# Antibody substitutions against a Streptomyces ATP-binding protein

The target is an ATP-binding protein from Streptomyces, or possibly one domain of it.

Target sequence: MSSATAPHRVSAAPSLAVTLENTPEAAAVARDVAGDFLKGLGPPPDRDASDAVVLIVSELVTNAVRHTLTRTCTLSLAAAPGTVTVAVSDASPRPPCERNPDVRGEGGGFGWPMVRRLAVSTSVETSAQGKTVTAVVAREGRRSA

Starting antibody Fv, with heavy (HC) and light (LC) chains each numbered sequentially: VH: QVQLQESGPGLVKPSETLSLTCTVSGFSITSFDLHWVRQAPGKGLEWLGVIFYDGDTNYNTPFTSRLTISVDTSKNQFSLKLSSVTAADTAVYYCARNRAGEFDHWGQGTLVTVSS VL: EIVLTQSPDFQSVTPKEKVTITCRASQSVNHNLHWYQQKPDQSPKLLIKHAILRVSGIPSRFSGSGSGTDFTLTINSLEAEDAATYYCQQNVEEPVTFGQGTKLEIK

In silico complex, binder last:
């Protein structure tokens, strides 16, 4: 019987929030941070889910670096039962629609449409402090039973 | 493999300029932010400043009037100059690469003694 | 400026025992807190990045925990080679700051 410890374990869900410098290597650095975070989970997500998280991280960080007005952005990763949440924030107050679908819709490969396809949900929030783009990824991909 | 190595004179006279060079290999200095950190004998680590991947700099407040960090991209090197040194500037000087806020690689360090 | 305060400043420890070192930040740094080991006459060596991520090649007896303002480095079964000075560090805001250091010695 494990009931005595269940509330304690729920409150300790793994998460990570890191600041990334706006360098030409930022996406590669972000992928490494995400990979390290995923490897540290017990258990790690399946291969398809892990690949999706890494691709989403790469796309969100690349877009933040291209459009930030400051030197940094923040990458946040959170694991919960069934999901991994990726969020990228910048301190720019620029509205979300700066990312015109026409600019990205034609063939960026891993652009916003790919993020939406890989994630179970996405959101964009804007405030006076900046913009946050969030993608939630299923932690266990659908395996044929 | 990523490597950083400091070089420069180990002895500098008071009131003169301390000048060090960090030679890097295994990565381009235009791809990462690069820092100088020092450690006085028996003391902790003290951040001096950064040269960002795009060439901008920022210096720790006590050093803003005395410190210059510069880069030579053709040699994959960056440098530190600290003017008007005193005995308080005696320390081991490290160059280090910043990745996502952490210093993942450091030089071996070079002791600079300020003495007449 | 974000001040990092480590505790204890010094600890004499017995091999095989569990050691904890704390770092408290004067304001939240989220997970942007990193731990280094420095042995005499050596440069610092990164152990734990982003509060909780062990660097490749670092023994599994080292772990990090915490976020925000309160952080812990744990060595679960101390070995003689772990005698060193340990530093925490942040780079959320410049100036980059380090804790004052925690020196571990073997009894």
């Amino acid at each position: 019987m494990s009931s005595a410890t269940a509330p304690h374990r729920v409150s300790a869900a793994p998460s990570l929030a890191v600041t990334l410098e706006n360098t030409p290597e930022a996406a590669a650095v972000a992928r490494d941070v995400a990979g390290d975070f995923l490897k540290g989970l017990g258990p790690p997500p399946d291969r398809d889910a892990s690949d999706a998280v890494v691709l989403i991280v790469s796309e969100l960080v690349t877009n933040a670096v291209r459009h930030t007005l400051t030197r940094t952005c923040t990458l946040s990763l959170a694991a919960a039962p069934g999901t991994v949440t990726v969020a990228v924030s910048d301190a720019s107050p620029r509205p979300p629609c700066e990312r015109n679908p026409d600019v990205r819709g034609e063939g960026g490969g891993f652009g916003w449409p790919m993020v939406r396809r890989l994630a179970v949900s996405t959101s964009v929030e804007t405030s006076a402090q900046g913009k946050t783009v969030t993608a939630v990824v299923a932690r266990e991909g659908r395996r044929s039973a | 493999q990523v490597q950083l190595q400091e070089s420069g004179p180990g002895l500098v006279k008071p009131s003169e300029t301390l000048s060090l060079t960090c030679t890097v290999s295994g990565f381009s200095i235009t791809s990462f932010d690069l820092h100088w950190v020092r450690q006085a004998p028996g003391k902790g680590l003290e951040w001096l400043g950064v040269i960002f991947y795009d060439g901008d700099t920022n210096y720790n407040t006590p050093f803003t009037s005395r410190l210059t960090i510069s880069v030579d991209t053709s040699k994959n090197q960056f440098s530190l100059k600290l003017s008007s040194v005193t005995a308080a500037d005696t320390a081991v000087y490290y160059c280090a690469r910043n990745r996502a806020g952490e210093f993942d690689h450091w030089g071996q360090g070079t002791l600079v003694t300020v003495s007449s | 400026e974000i001040v990092l305060t480590q505790s204890p400043d010094f600890q004499s420890v017995t091999p095989k025992e569990k050691v904890t070192i704390t770092c408290r930040a004067s304001q939240s740094v989220n997970h942007n807190l990193h731990w280094y080991q420095q042995k005499p006459d050596q440069s610092p060596k990164l152990l734990i990045k982003h509060a909780i991520l062990r660097v490749s090649g670092i023994p599994s007896r080292f772990s990090g925990s915490g976020s925000g303002t309160d952080f812990t480095l744990t060595i679960n079964s101390l070995e003689a080679e772990d005698a060193a000075t340990y530093y925490c560090q942040q780079n959320v805001e410049e100036p980059v700051t380090f804790g004052q250091g925690t020196k571990l010695e073997i009894k």

All structures and outcomes here are computed predictions, and none comes from measurement.

## Around the target's loops and strand backbone

Candidate 1. In the starting design, the first running best, HC Y53 lies against target N22, T23 and P24 and hydrogen-bonds to the N22 backbone. What does HC Y53K do to binding?

Result: It greatly weakens predicted binding and is dropped. No reliable bound structure emerges. A flexible, charged lysine probably cannot replace the flat surface that tyrosine offers this loop.

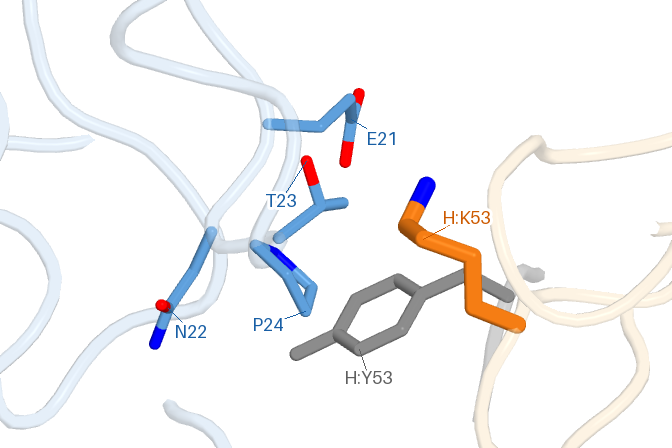
HC Y53K beside target E21, N22, T23 and P24, with the old side chain gray, the new one orange and target residues blue. Each close-up shows one of several predicted models, with close polar atoms joined by dashes; the text counts only contacts that most of the models share.

Candidate 2. LC H31 touches target L16, hydrogen-bonds to the backbone of target S15 and A17, and pairs its own backbone with A17. Does LC H31I compromise recognition of the target?

Result: Yes, predicted recognition is badly compromised, so histidine stays. The antibody's placement becomes uncertain, plausibly because isoleucine's side chain cannot hydrogen-bond to the strand.

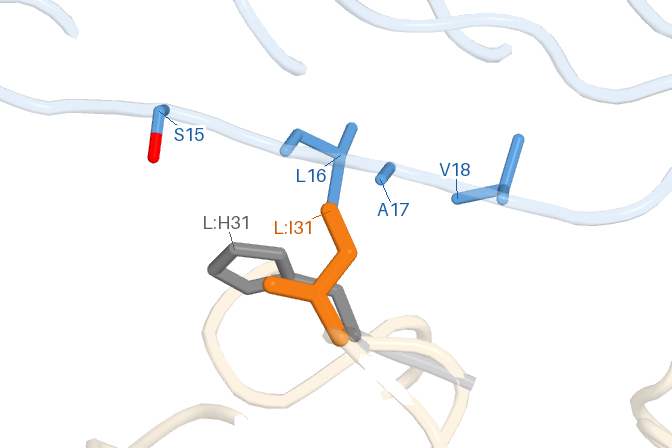
LC H31I overlaid on the earlier design's pose, with target S15, L16, A17 and V18.

Candidate 3. HC T30 only grazes target P24. Would HC T30S hurt how this antibody sticks to the target?

Result: No, the prediction shows no real effect, and the running best is unchanged. Serine grazes P24 too, suggesting that threonine's extra methyl group contributes little.

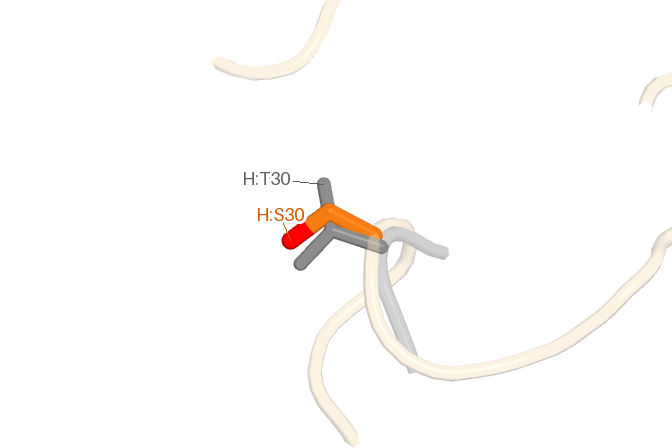
HC T30S, with no target residue near enough to draw.

Candidate 4. HC F52 rests against target R71. Is the HC F52W variant a weaker or stronger partner for the target?

Result: Much weaker, the prediction suggests, and it is set aside. No dependable complex is modelled. Either ring can stack against arginine, so the larger indole may simply not fit.

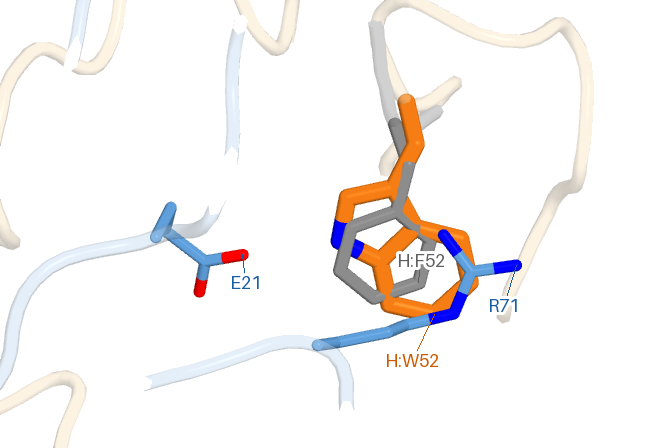
HC F52W with target E21 and R71.

## Along the target's helix and strand, and at R71

Candidate 5. HC R99 leans on V29 in the target's helix and forms a salt bridge with target D32. What does HC R99L do to binding?

Result: It sharply weakens computed binding, so arginine stays. The bound arrangement is unresolved. Leucine offers a hydrophobic surface but no charge, making the loss of the salt bridge a likely cause.

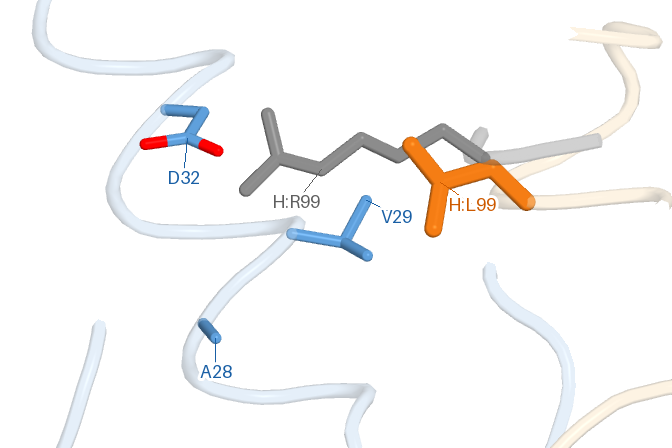
HC R99L with target A28, V29 and D32.

Candidate 6. LC N30 makes only glancing contact with target A17. Does LC N30W compromise recognition of the target?

Result: Yes, recognition is predicted to suffer severely, and the substitution is dropped. The antibody has no convincing placement. A position with little contact may still lack room for tryptophan.

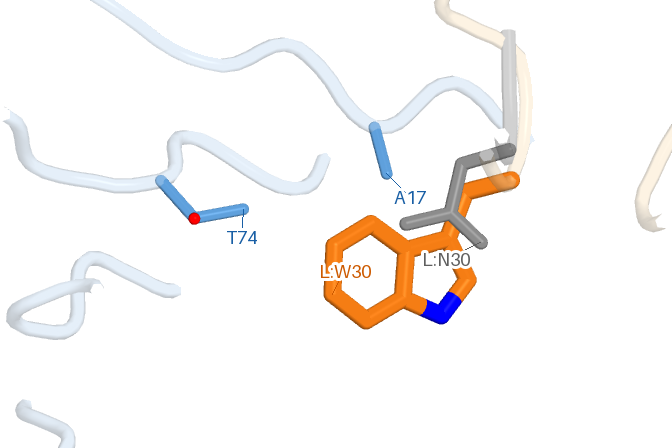
LC N30W with target A17 and T74.

Candidate 7. Arginine brings a flexible, charged side chain to the same position beside target A17. Would LC N30R hurt how the antibody sticks?

Result: Yes, it is predicted to hurt a great deal, so asparagine remains. No trustworthy complex emerges. Like tryptophan, arginine is much larger than asparagine, which points tentatively to size.

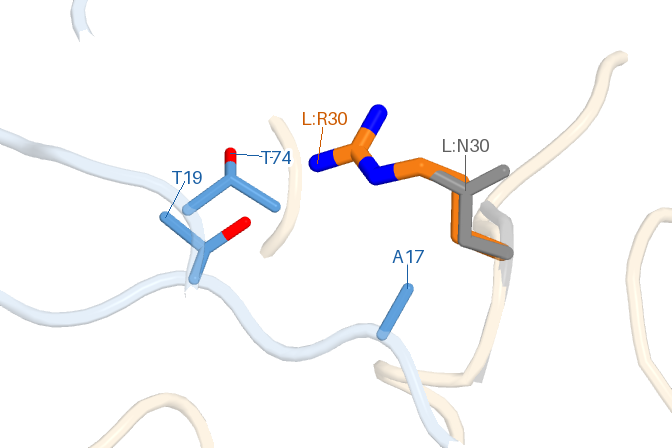
LC N30R overlaid on the earlier design's pose, with target A17, T19 and T74.

Candidate 8. LC H31 presents a small aromatic ring and hydrogen-bonds to the backbone of target S15 and A17. Is the LC H31Y variant a weaker or stronger partner?

Result: Far weaker, as modelled, and it is not kept. Its position on the target is unclear. Tyrosine can form hydrogen bonds, but its hydroxyl probably reaches too far to stand in for histidine's ring nitrogens.

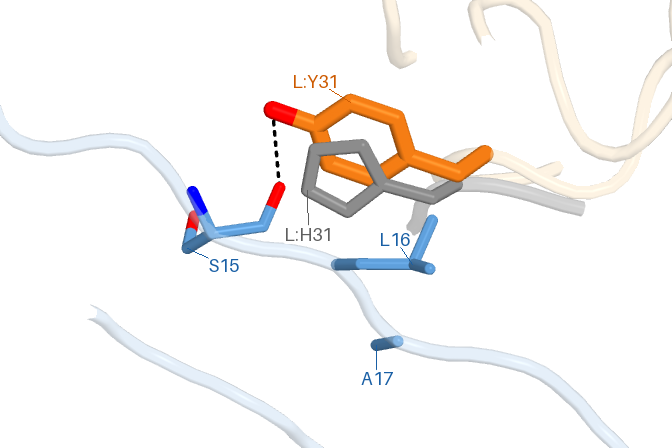
LC H31Y with target S15, L16 and A17.

Candidate 9. Phenylalanine puts a nonpolar ring where LC N30 brushes target A17. What does LC N30F do to binding?

Result: It weakens predicted binding greatly and is discarded. There is no reliable structure to inspect, but tryptophan, arginine and phenylalanine could all crowd this site or disturb a loop shape that asparagine supports.

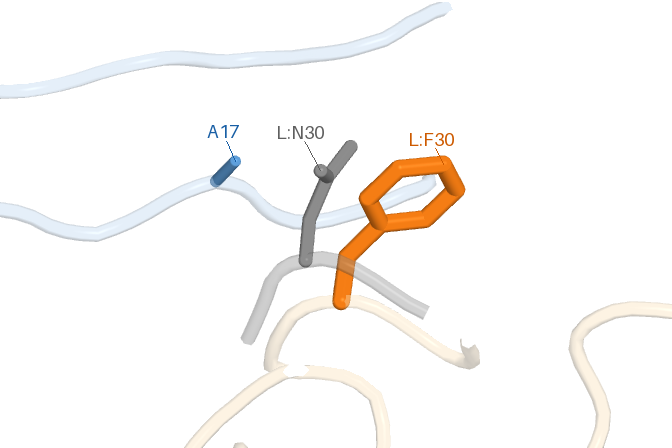
LC N30F with target A17.

Candidate 10. Glycine removes the side chain with which HC R99 reaches target V29 and D32. Does HC R99G compromise recognition?

Result: Yes, modelled recognition is heavily compromised, and arginine is retained. No clear binding mode emerges. Glycine may loosen the loop, but the missing positive charge would explain both this result and leucine's.

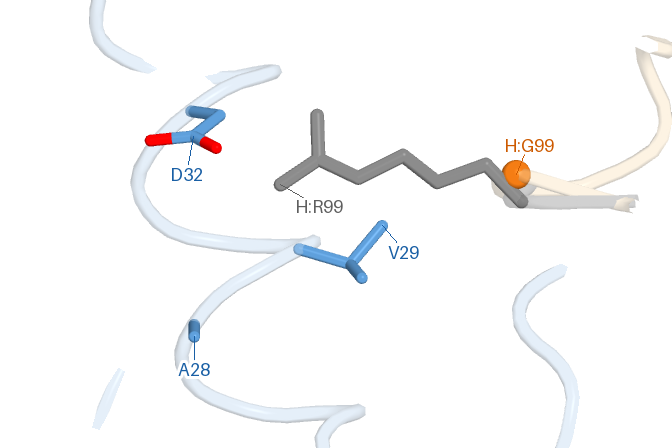
HC R99G overlaid on the earlier design's pose, with target A28, V29 and D32.

Candidate 11. HC D54 forms a salt bridge with target R71. Would HC D54E hurt the antibody's hold on the target?

Result: Yes, it is predicted to hurt, so aspartate stays. Glutamate still forms the salt bridge, and the contacts do not explain the decline. Its longer side chain may be more costly to hold in place.

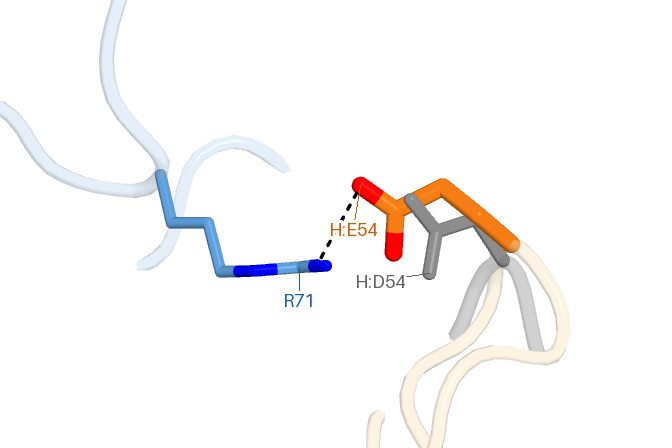
HC D54E with target R71.

Candidate 12. LC H31 sits against hydrophobic target L16 while bonding to the backbone on either side. Is the LC H31L variant a weaker or stronger partner?

Result: Much weaker by prediction, and it is dropped. The complex cannot be modelled with confidence. Together, isoleucine, tyrosine and leucine suggest that hydrophobic contact cannot replace histidine's particular hydrogen-bonding geometry.

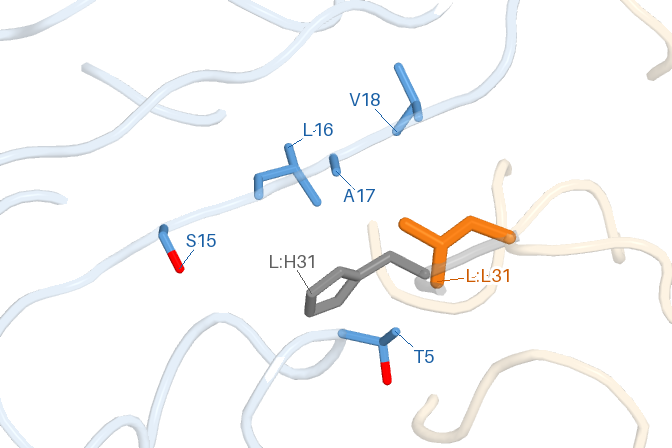
LC H31L with target T5, S15, L16, A17 and V18.

Candidate 13. LC N32 touches target V18 and hydrogen-bonds to both the backbone and side chain of target T19. What does LC N32F do to binding?

Result: It is expected to weaken binding severely, so the starting design remains the running best. No credible bound arrangement appears. Phenylalanine adds bulk and removes the amide, probably leaving T19's polar groups without their partner.

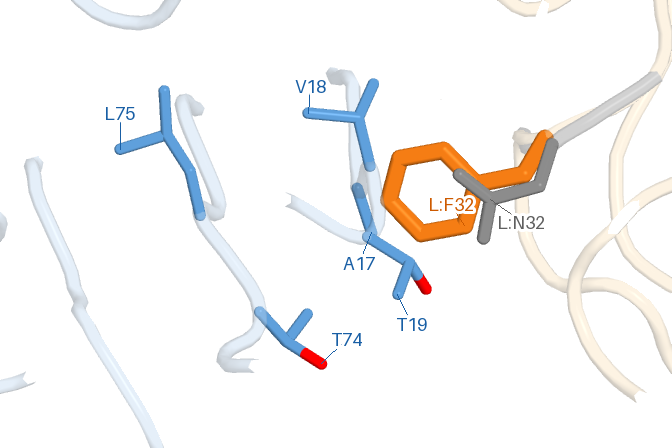
LC N32F overlaid on the earlier design's pose, with target A17, V18, T19, T74 and L75.

## Target E21 and the antibody's CDR-L1 loop

Candidate 14. HC D33 lies against target E21, and both are negatively charged. Does HC D33N compromise recognition of the target?

Result: No, predicted recognition improves, and this candidate becomes the running best. HC N33 keeps the contact with E21 and adds a hydrogen bond to it. The likely benefit is that a similarly sized amide removes the repulsion while giving the carboxylate a donor.

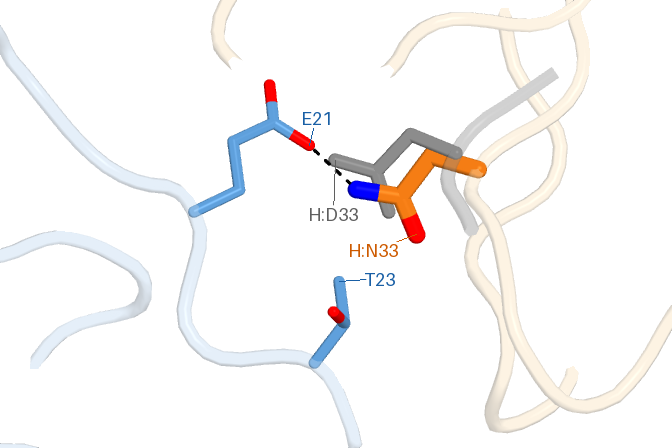
HC D33N with target E21 and T23.

Candidate 15. With HC D33N in place, LC N32 lies against target V18 and T19 and retains its hydrogen bonds to T19. Would LC N32I hurt how the antibody sticks?

Result: Yes, it is predicted to hurt badly and is not carried forward. The binding mode becomes uncertain. Isoleucine is smaller than phenylalanine yet also fares poorly, so lost hydrogen bonding is a likelier explanation than bulk alone.

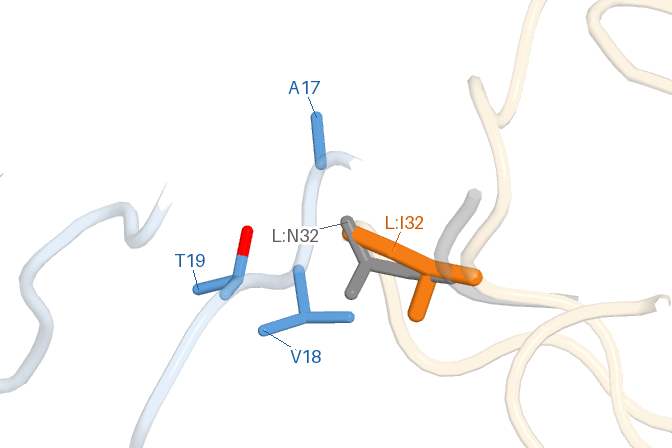
LC N32I with target A17, V18 and T19.

Candidate 16. LC V29 has no consistent contact with the target. Is the LC V29I variant a weaker or stronger partner?

Result: Stronger, the prediction indicates, and LC V29I joins HC D33N in the running best. Isoleucine makes no lasting target contact either, so contacts leave the gain unexplained. It might fill space within the antibody and steady the loop bearing LC H31 and N32.

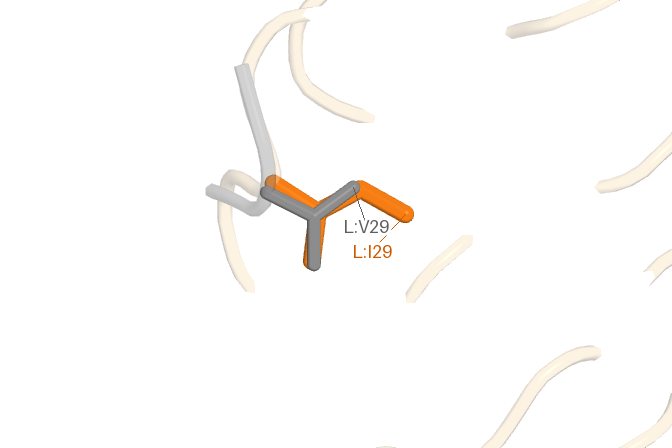
LC V29I, with no target residue near enough to draw.

Candidate 17. HC N98 only just reaches target E21. What does HC N98S do to binding?

Result: It strengthens predicted binding over the running best and is kept. HC S98 and the backbone of HC G101 now hydrogen-bond to target E21, while HC A100 settles against target L20. In exchange, HC S31 loses its contact with target E25, HC Y53 its hydrogen bond to the target N22 backbone, and LC N91 its hydrogen bond to E21. The shorter serine may let CDR-H3 fit more closely around the glutamate, outweighing those losses.

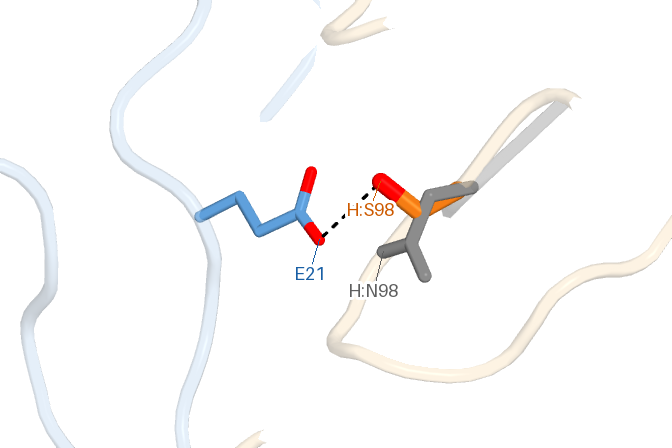
HC N98S with target E21.

## The interface as a whole

The best design overall combines HC D33N, HC N98S and LC V29I. It is predicted to be far better than the starting design, and its interface is modelled with confidence.

Final sequence: VH: QVQLQESGPGLVKPSETLSLTCTVSGFSITSFNLHWVRQAPGKGLEWLGVIFYDGDTNYNTPFTSRLTISVDTSKNQFSLKLSSVTAADTAVYYCARSRAGEFDHWGQGTLVTVSS VL: EIVLTQSPDFQSVTPKEKVTITCRASQSINHNLHWYQQKPDQSPKLLIKHAILRVSGIPSRFSGSGSGTDFTLTINSLEAEDAATYYCQQNVEEPVTFGQGTKLEIK

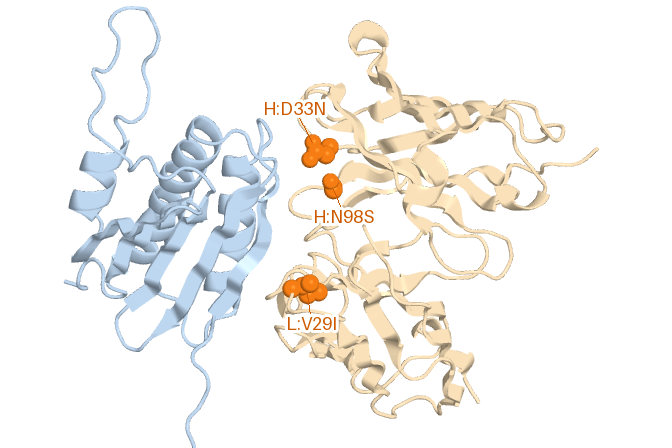
The whole final complex, with the target pale blue, the antibody pale orange and side chains that differ from the start as orange spheres.

Along the target's S15 to T19 stretch, the predictions favor precise polar partners: histidine at LC 31 and asparagine at LC 32. The same loop does best with a compact asparagine at LC 30 and with isoleucine over valine at LC 29, although that preference seems indirect.

Around target E21, they favor small, neutral hydrogen-bond donors, namely asparagine at HC 33 and serine at HC 98. At target D32 and R71 they favor opposite charges, supplied by arginine at HC 99 and aspartate at HC 54. HC D56 also pairs with target R71, and LC K49 with target D36, but neither antibody position is varied here. The target's loops suit particular aromatic rings, with phenylalanine at HC 52 against R71 and tyrosine at HC 53 against T23 and P24.

The predictions argue against an acid at HC 33, large side chains at LC 30, hydrophobic replacements at LC 31 or 32, lysine at HC 53 and removal of the charge at HC 99. Beside target R71, even conservative enlargements to tryptophan at HC 52 or glutamate at HC 54 are disfavored, so a side chain there appears to need a matching size as well as matching chemistry.